Mutating a minibinder against a GCN5-related N-acetyltransferase

Our target was a GCN5-related N-acetyltransferase from Paracoccaceae.

Target sequence: MSLLDDPREDHLRQSWRDLVERRMPRFAVKRAWPVADANDLARILLDVAAQRPWANETRRPAGIDAPNAVLEDAIALGEAVLEGSADFVALNRVSLQMRGKLRQSA

Starting binder sequence: MKPSLSEQVYRRLKDLPEDAREDIKEEIRKMAREAPMEKLKRFLEAAEKFVDNPSSPERERKMLRELSKLEEVLKLRFKLRIERRLRKQ

Here is the predicted structure of the unmutated complex.
């Protein structure tokens, strides 16, 4: 069974899809997260992982074409949220700060 | 009982192998150039100085003070970046 066209990246991208399209959305309703859509979840994780507003992309989910280092960090942040060791509301707040949508300064 | 993220970050920086210190300092400098927030930049600058001389109690205290001001998710992101850099060394 082939996962993706680029074998060196198949597992990482598969993990990323699974995280933002299946695992995290299941928590969003139960935890009253500000967003539940896979692309919004992905963008928030990518903003924090890359420490900049993540650019819009045509392929879904966001970040499917991101550098491996960025995806590794973004996945680890999402895993920490699912484990309860990181707060998704805090991730969203940091993402908004980077995008200039909160008044709080660094 | 899990150690706090601040303690985990402290341990990563305090216990760096000697041959990793310059590489980690360079990674921290890169992060500081890219930092989108002042408090993150202040932490990163203090962290670089601490890594440069980890025996200095003054640098240790300054770094820990700036670290305590960060949101927990930023501490986690920093730790992950350092860990990834160490694996590639």
């Amino acid at each position: 069974m082939s996962l993706l066209d680029d074998p060196r990246e198949d597992h990482l991208r598969q993990s990323w899809r699974d995280l933002v399209e299946r695992r995290m959305p299941r928590f969003a309703v139960k935890r009253a997260w500000p967003v539940a859509d896979a692309n919004d979840l992905a963008r928030i994780l990518l903003d924090v992982a890359a420490q900049r507003p993540w650019a819009n992309e045509t392929r879904r989910p966001a970040g499917i074409d991101a550098p491996n280092a960025v995806l590794e960090d973004a996945i680890a942040l999402g895993e920490a949220v699912l484990e309860g060791s990181a707060d998704f509301v805090a991730l969203n707040r940091v993402s908004l700060q980077m995008r200039g949508k909160l008044r709080q300064s660094a | 009982m899990k150690p706090s993220l601040s303690e985990q970050v402290y341990r990563r920086l305090k216990d760096l192998p000697e041959d990793a210190r310059e590489d980690i300092k360079e990674e921290i400098r890169k992060m500081a150039r890219e930092a989108p927030m002042e408090k993150l930049k202040r932490f990163l600058e203090a962290a670089e100085k601490f890594v440069d001389n980890p025996s200095s109690p003054e640098r240790e205290r300054k770094m820990l003070r700036e670290l305590s001001k960060l949101e927990e998710v930023l501490k986690l992101r920093f730790k992950l970046r350092i860990e990834r850099r160490l694996r590639k060394q």

Every structure and effect here was predicted, and none was measured.

The first mutant carried K39N, in helix 3 of the binder, where the lysine had no lasting contact with the target. Its predicted binding far surpassed that of the starting design, and it became the current lead. The asparagine made no lasting contact either, so the contacts did not explain the gain.

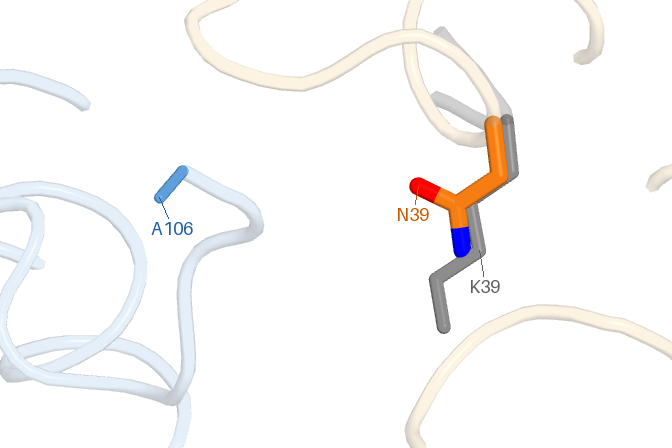
K39N and target A106, with the old side chain in gray, the new one in orange and the target in blue. Dashes in these pictures mark polar contacts in a single prediction; the text goes by what most predictions agree on, which may be fewer bonds.

Next came L80I and K88E, both in helix 5. L80 had rested on target A76 and L77, while K88 had no regular partner. With both mutations built in, the target was predicted to find the binder a tighter partner, and both were kept. I80 retained the leucine's contacts and added target D73, whereas E88 found no regular partner. The isoleucine's shape may have fitted better, but neither mutation was tested alone.

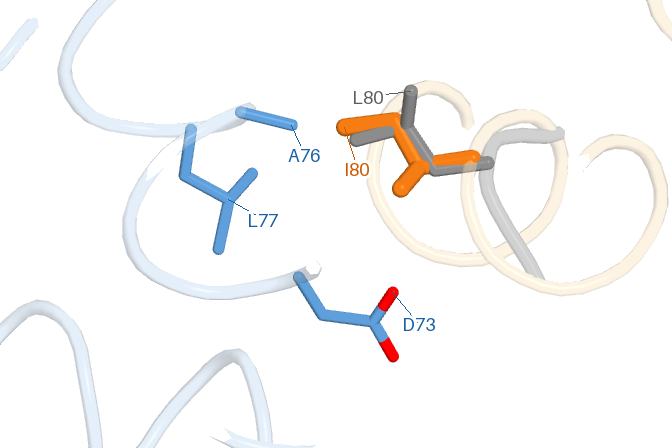
L80I with target D73, A76 and L77.

P36L and R77S were then tried together. P36, in a loop, had touched target Q51 and M98. R77, in helix 5, had lain against target V48, A49 and Q51, with a hydrogen bond to the A49 backbone. In terms of predicted binding, the pair was a long step backward from the current lead. The mutant could not be placed reliably on the target, leaving no contacts to interpret and no way to divide the blame.

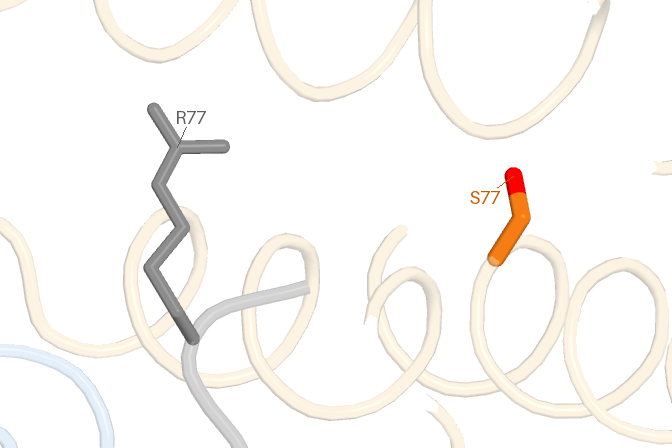
R77S, with the previous binder overlaid on the new pose and no target residue within drawing range.

V73I enlarged a helix 5 valine that sat against target A90, L91 and V94. Against the current lead, this mutant lost heavily on computed affinity. The isoleucine still met target L91 and V94 but traded A90 for L77. It was just one carbon larger and still hydrophobic, which suggested that this nonpolar patch was particular about shape.

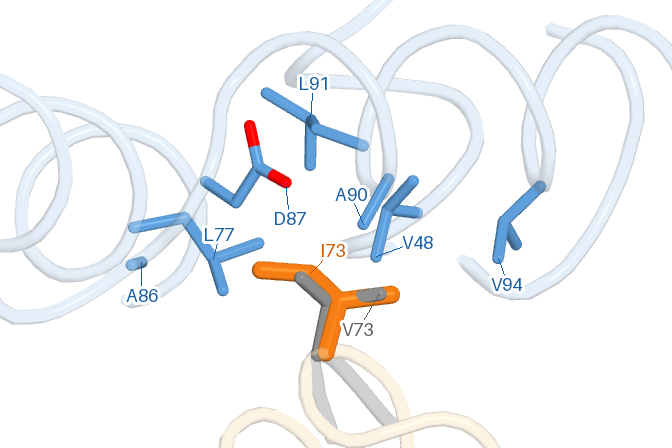
V73I among target V48, L77, A90, L91 and V94.

R77A removed most of the binder arginine that touched target V48, A49 and Q51 and hydrogen-bonded to the A49 backbone. The mutant was expected to bind more avidly than the current lead, and it took over that role. The alanine touched only target V48. Elsewhere, binder M31 reached target Q51 and binder P36 reached target R52 and P53, although binder R84 lost a salt bridge to target E72. A small nonpolar side chain perhaps let the neighboring surfaces settle together, outweighing the lost polar interactions.

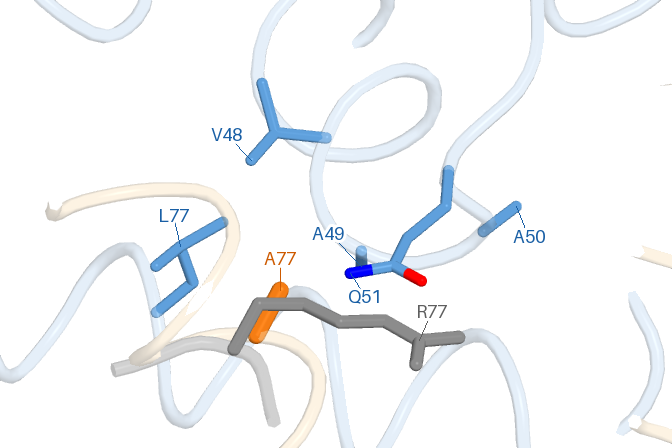
R77A with target V48, A49, A50, Q51 and L77.

One position along helix 5, F78N replaced a phenylalanine that only grazed target Q51. Judged against the current lead, it conferred greatly diminished binding in the prediction. No trustworthy arrangement of the complex emerged. So faint a contact hardly explained the loss, and the ring may instead have supported the binder's own fold.

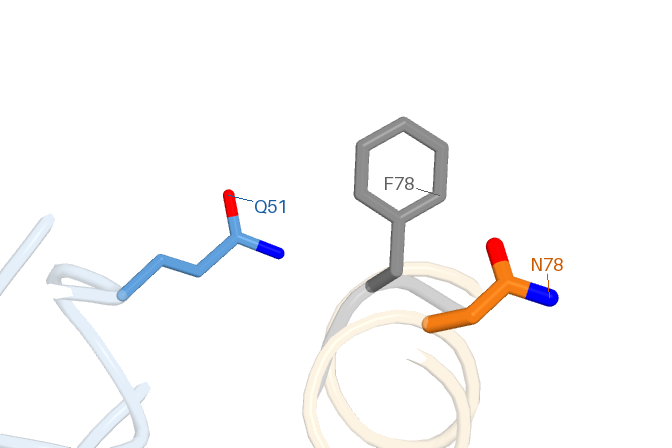
F78N beside target Q51.

R84Y changed a helix 5 arginine that leaned on target A69, E72 and D73 and formed a salt bridge with D73. Modelled binding by this mutant trailed that of the current lead. The tyrosine kept target A69 and E72 but let go of D73. Binder R81 picked up a salt bridge to that aspartate, while target Q51 lost its contact with binder M31 and its hydrogen bond to binder L74. This acidic stretch of the target probably preferred a positive charge to a neutral ring.

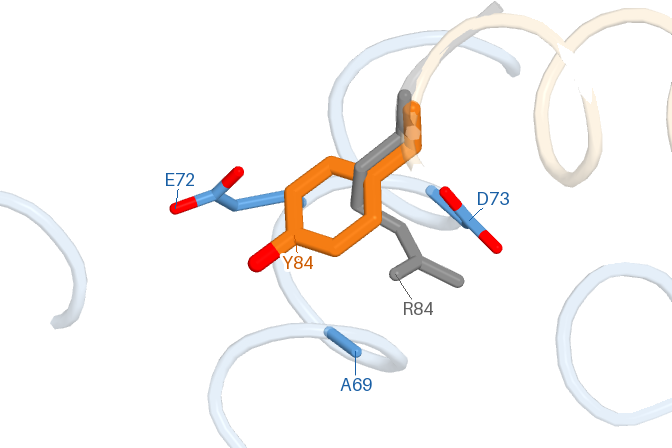
R84Y with target A69, E72 and D73.

Back in the loop, P36R replaced a proline that by now touched target R52, P53 and M98. With this mutation, the target was expected to find the binder an essentially unchanged partner, and the proline stayed. The arginine touched only target P53, so the proline's other contacts were apparently dispensable.

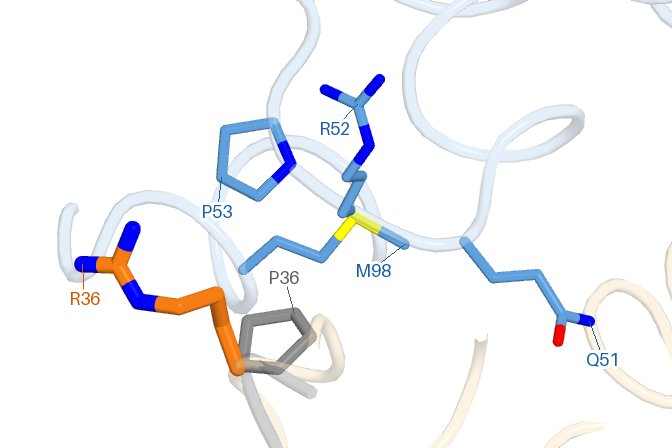
P36R with target Q51, R52, P53 and M98.

I80R put a charge where the binder's isoleucine met target D73, A76 and L77. In terms of computed binding, it was a major step backward from the current lead. The arginine formed a salt bridge with target D73 and still touched A76, but it lost L77. Further salt bridges appeared elsewhere, while binder M31 and L40 came off target Q51 and binder V73 came off target V94. The added charge pairs seemed a poor exchange for that packing.

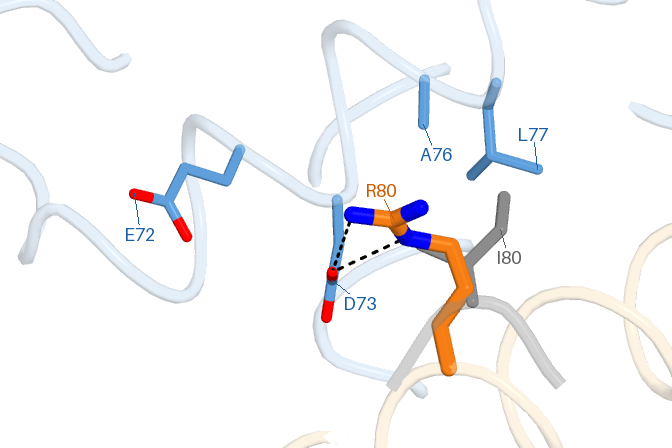
I80R with target E72, D73, A76 and L77.

Another mutant combined I80F with its helix neighbor R81I. I80 had contacted target D73, A76 and L77, and R81 had donated a hydrogen bond to the backbone of target A49. Against the current lead, the pair roughly tied on predicted affinity and was not adopted. F80 held on to target A76 and L77, and I81 touched target Q51 in place of the hydrogen bond. Keeping position 80 hydrophobic may have been enough, though one mutation could also have offset the other.

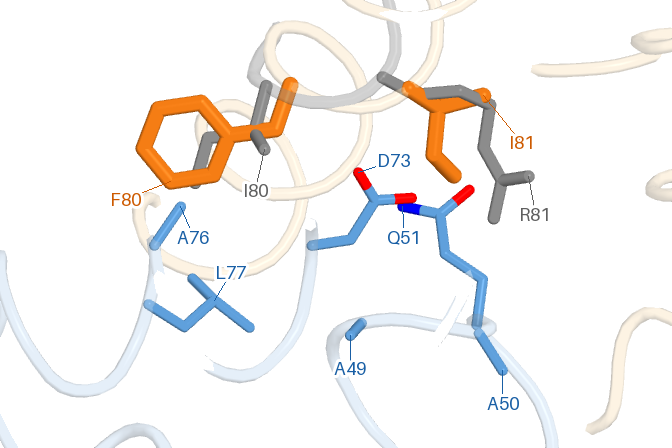
I80F and R81I with target A49, Q51, D73, A76 and L77.

L76K changed the helix 5 leucine that lay against target L77. This mutant was predicted to bind far less avidly than the current lead. The lysine touched target S85 instead, the binder shifted, and its M31 and L74 lost their packing against target Q51. The leucine-to-leucine contact had probably helped hold the helix in place, a job ill suited to a charged side chain.

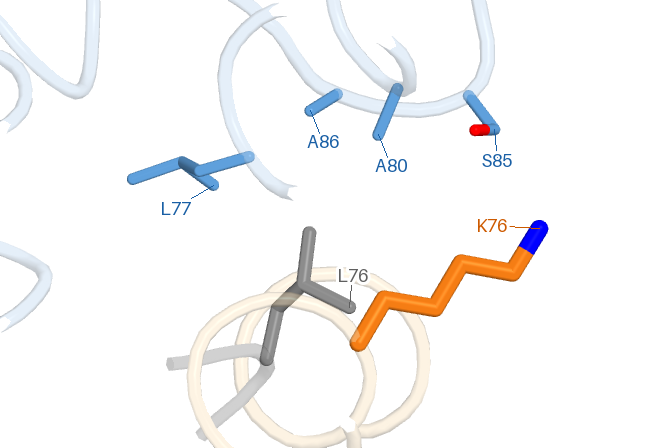
L76K with target L77, A80, S85 and A86.

V73F placed a ring where the binder's valine now nestled among target V48, A90, L91 and V94. Judged against the current lead, it weakened modelled binding. The phenylalanine kept target A90 and L91 and reached L77, V81, A86 and D87, but gave up V48 and V94. Touching more of the target seemed to matter less than fitting the valine's niche.

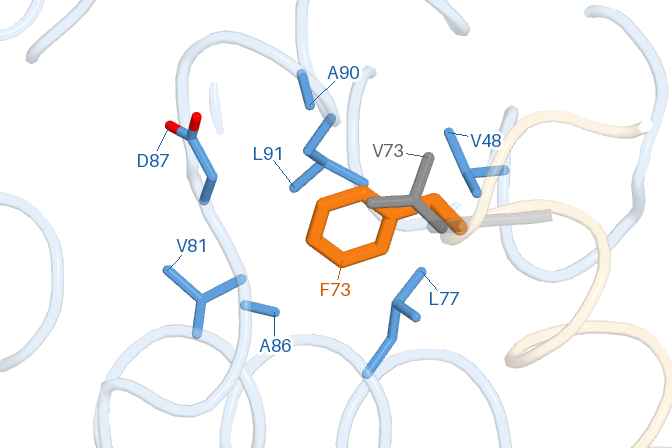
V73F among target V48, L77, V81, A86, D87, A90 and L91.

M37S and V73R came as a pair. M37, in a loop, had touched target Q97, and V73 had occupied the same nonpolar niche. Predicted binding fell far behind that of the current lead, and the mutant had no dependable position on the target. Burying an arginine among hydrophobic residues was a plausible cause, though the loss of the methionine may have contributed.

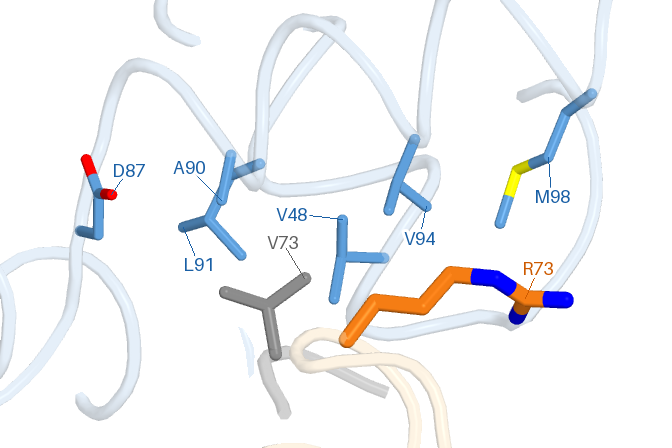
V73R with target V48, D87, A90, L91, V94 and M98.

Q8M took us to helix 1, where the glutamine had no persistent contact with the target. With this mutation engineered in, the target was predicted to find the binder much the same partner, so the current lead stood. The methionine also stayed off the interface, which probably explained the indifference.

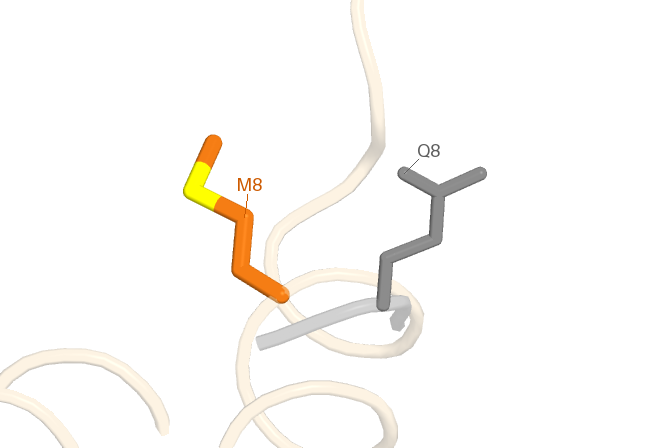
Q8M, with the previous binder superimposed on the new pose and no target residue near enough to show.

D19S, in helix 2, removed an acidic side chain that had no consistent partner on the target. For computed binding, it was neither a gain nor a loss relative to the current lead, and it was set aside. The serine found no partner either, so the charge here appeared to matter little.

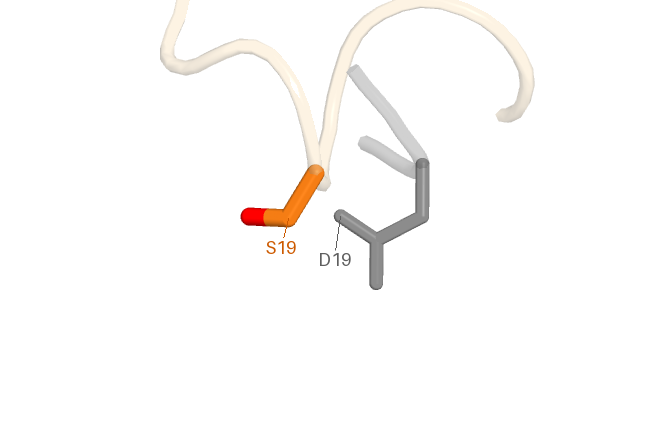
D19S, with the previous binder laid over the new pose and no target residue close enough to draw.

E71M and L76Y were introduced together. E71, in the loop before helix 5, had rested on target V94, and L76 on target L77. Against the current lead, this mutant lost by a wide margin on predicted affinity. Its placement on the target was too uncertain to read contacts from. The bulkier tyrosine may have fitted the leucine's place poorly, but its share of the loss could not be separated from the methionine's.

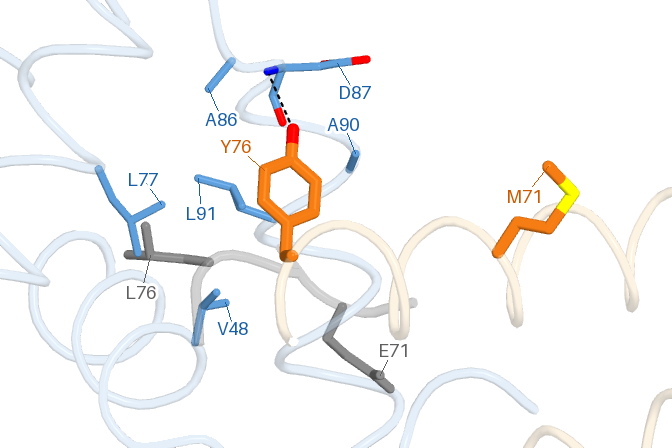
L76Y and E71M with target V48, L77, A86, D87, A90 and L91, the previous binder overlaid on the new pose.

In helix 2, E34Q neutralized a glutamate that just brushed target R52. The mutant was expected to bind about as well as the current lead and was not carried forward. The glutamine lay against that arginine and hydrogen-bonded to it. Such a bond may earn little when water can satisfy the same groups.

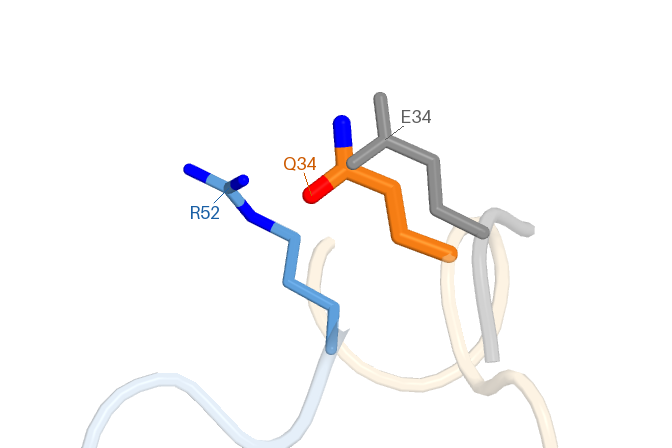
E34Q beside target R52.

E71Y was paired with the charge reversal R81E. E71 had touched target V94, and R81 had hydrogen-bonded to the backbone of target A49. Judged against the current lead, the pair sharply reduced modelled binding, and no reliable complex emerged. A glutamate could not donate that hydrogen bond and might have been repelled by target D73, though the tyrosine could also have been responsible.

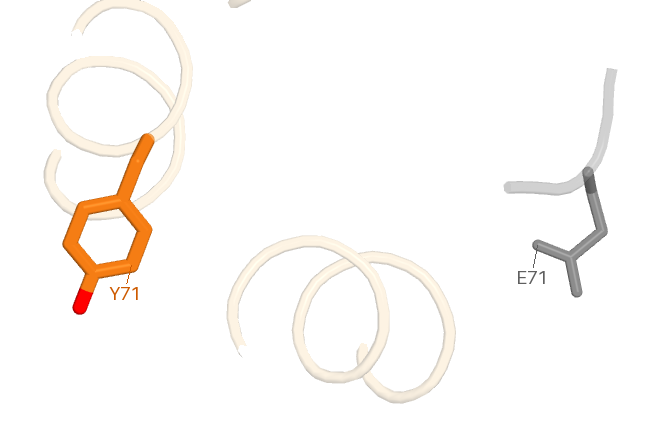
E71Y, with the previous binder superimposed on the new pose and no target residue within drawing range.

M31L, in helix 2, was combined with L76Y. M31 had lain against target Q51, and L76 against target L77. Predicted binding by this mutant trailed that of the current lead. L31 only skimmed target A50 and Q51, while Y76 kept target L77 and added A80. Binder E71 gained a salt bridge to target R93, but binder L74 lost its packing against target Q51. A looser fit around that glutamine may have been the cost, although neither mutation was tested alone.

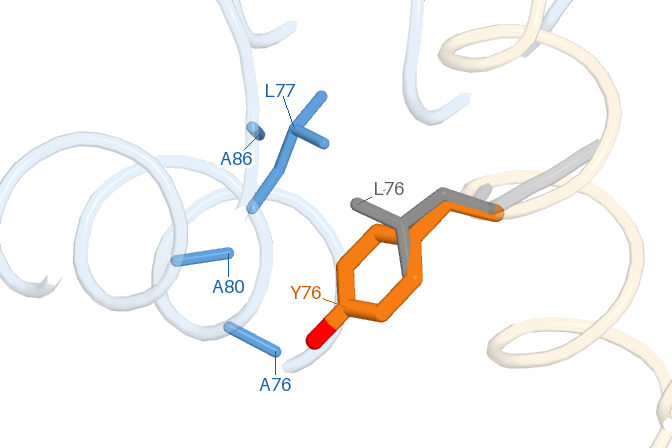
L76Y with target A76, L77, A80 and A86.

The best design overall carried K39N, R77A, L80I and K88E. It was predicted to bind far better than the starting design, and its interface was modelled with confidence.

Final binder sequence: MKPSLSEQVYRRLKDLPEDAREDIKEEIRKMAREAPMENLKRFLEAAEKFVDNPSSPERERKMLRELSKLEEVLKLAFKIRIERRLREQ

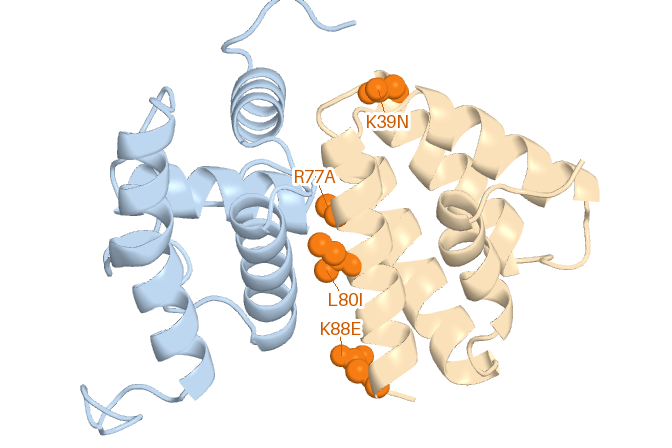
The whole final complex, with the target in pale blue, the binder in pale orange and the side chains that differ from the start as orange spheres.

So what did this target want from a binder? The predictions favored a closely fitted hydrophobic face on helix 5. That meant valine at binder position 73, among target V48, A90, L91 and V94, leucine at 76 against target L77, and a small alanine at 77 against target V48. Position 80 called for a hydrophobic side chain such as isoleucine over target A76 and L77. Binder L74, never varied, completed this face by touching target Q51 and V94. Farther along, the predictions favored arginine at 84, paired with target D73. They also preferred phenylalanine at 78 and asparagine at 39, for reasons the contacts did not reveal.

Around that core, binder M31 and L40 met target Q51, M37 met target Q97, and E71 met target V94. Binder positions 8, 19, 34 and 36 each tolerated the single mutation tried there. Binder E88 ended up near the like charge of target E72, so its presence was no evidence that an acid helped. What the predictions argued against was anything larger than valine at 73, a positive charge at 76 or 80, and, less certainly because they came only in pairs, tyrosine at 76 or glutamate at 81. They favored preserving the snug nonpolar fit over adding contacts or salt bridges at its expense.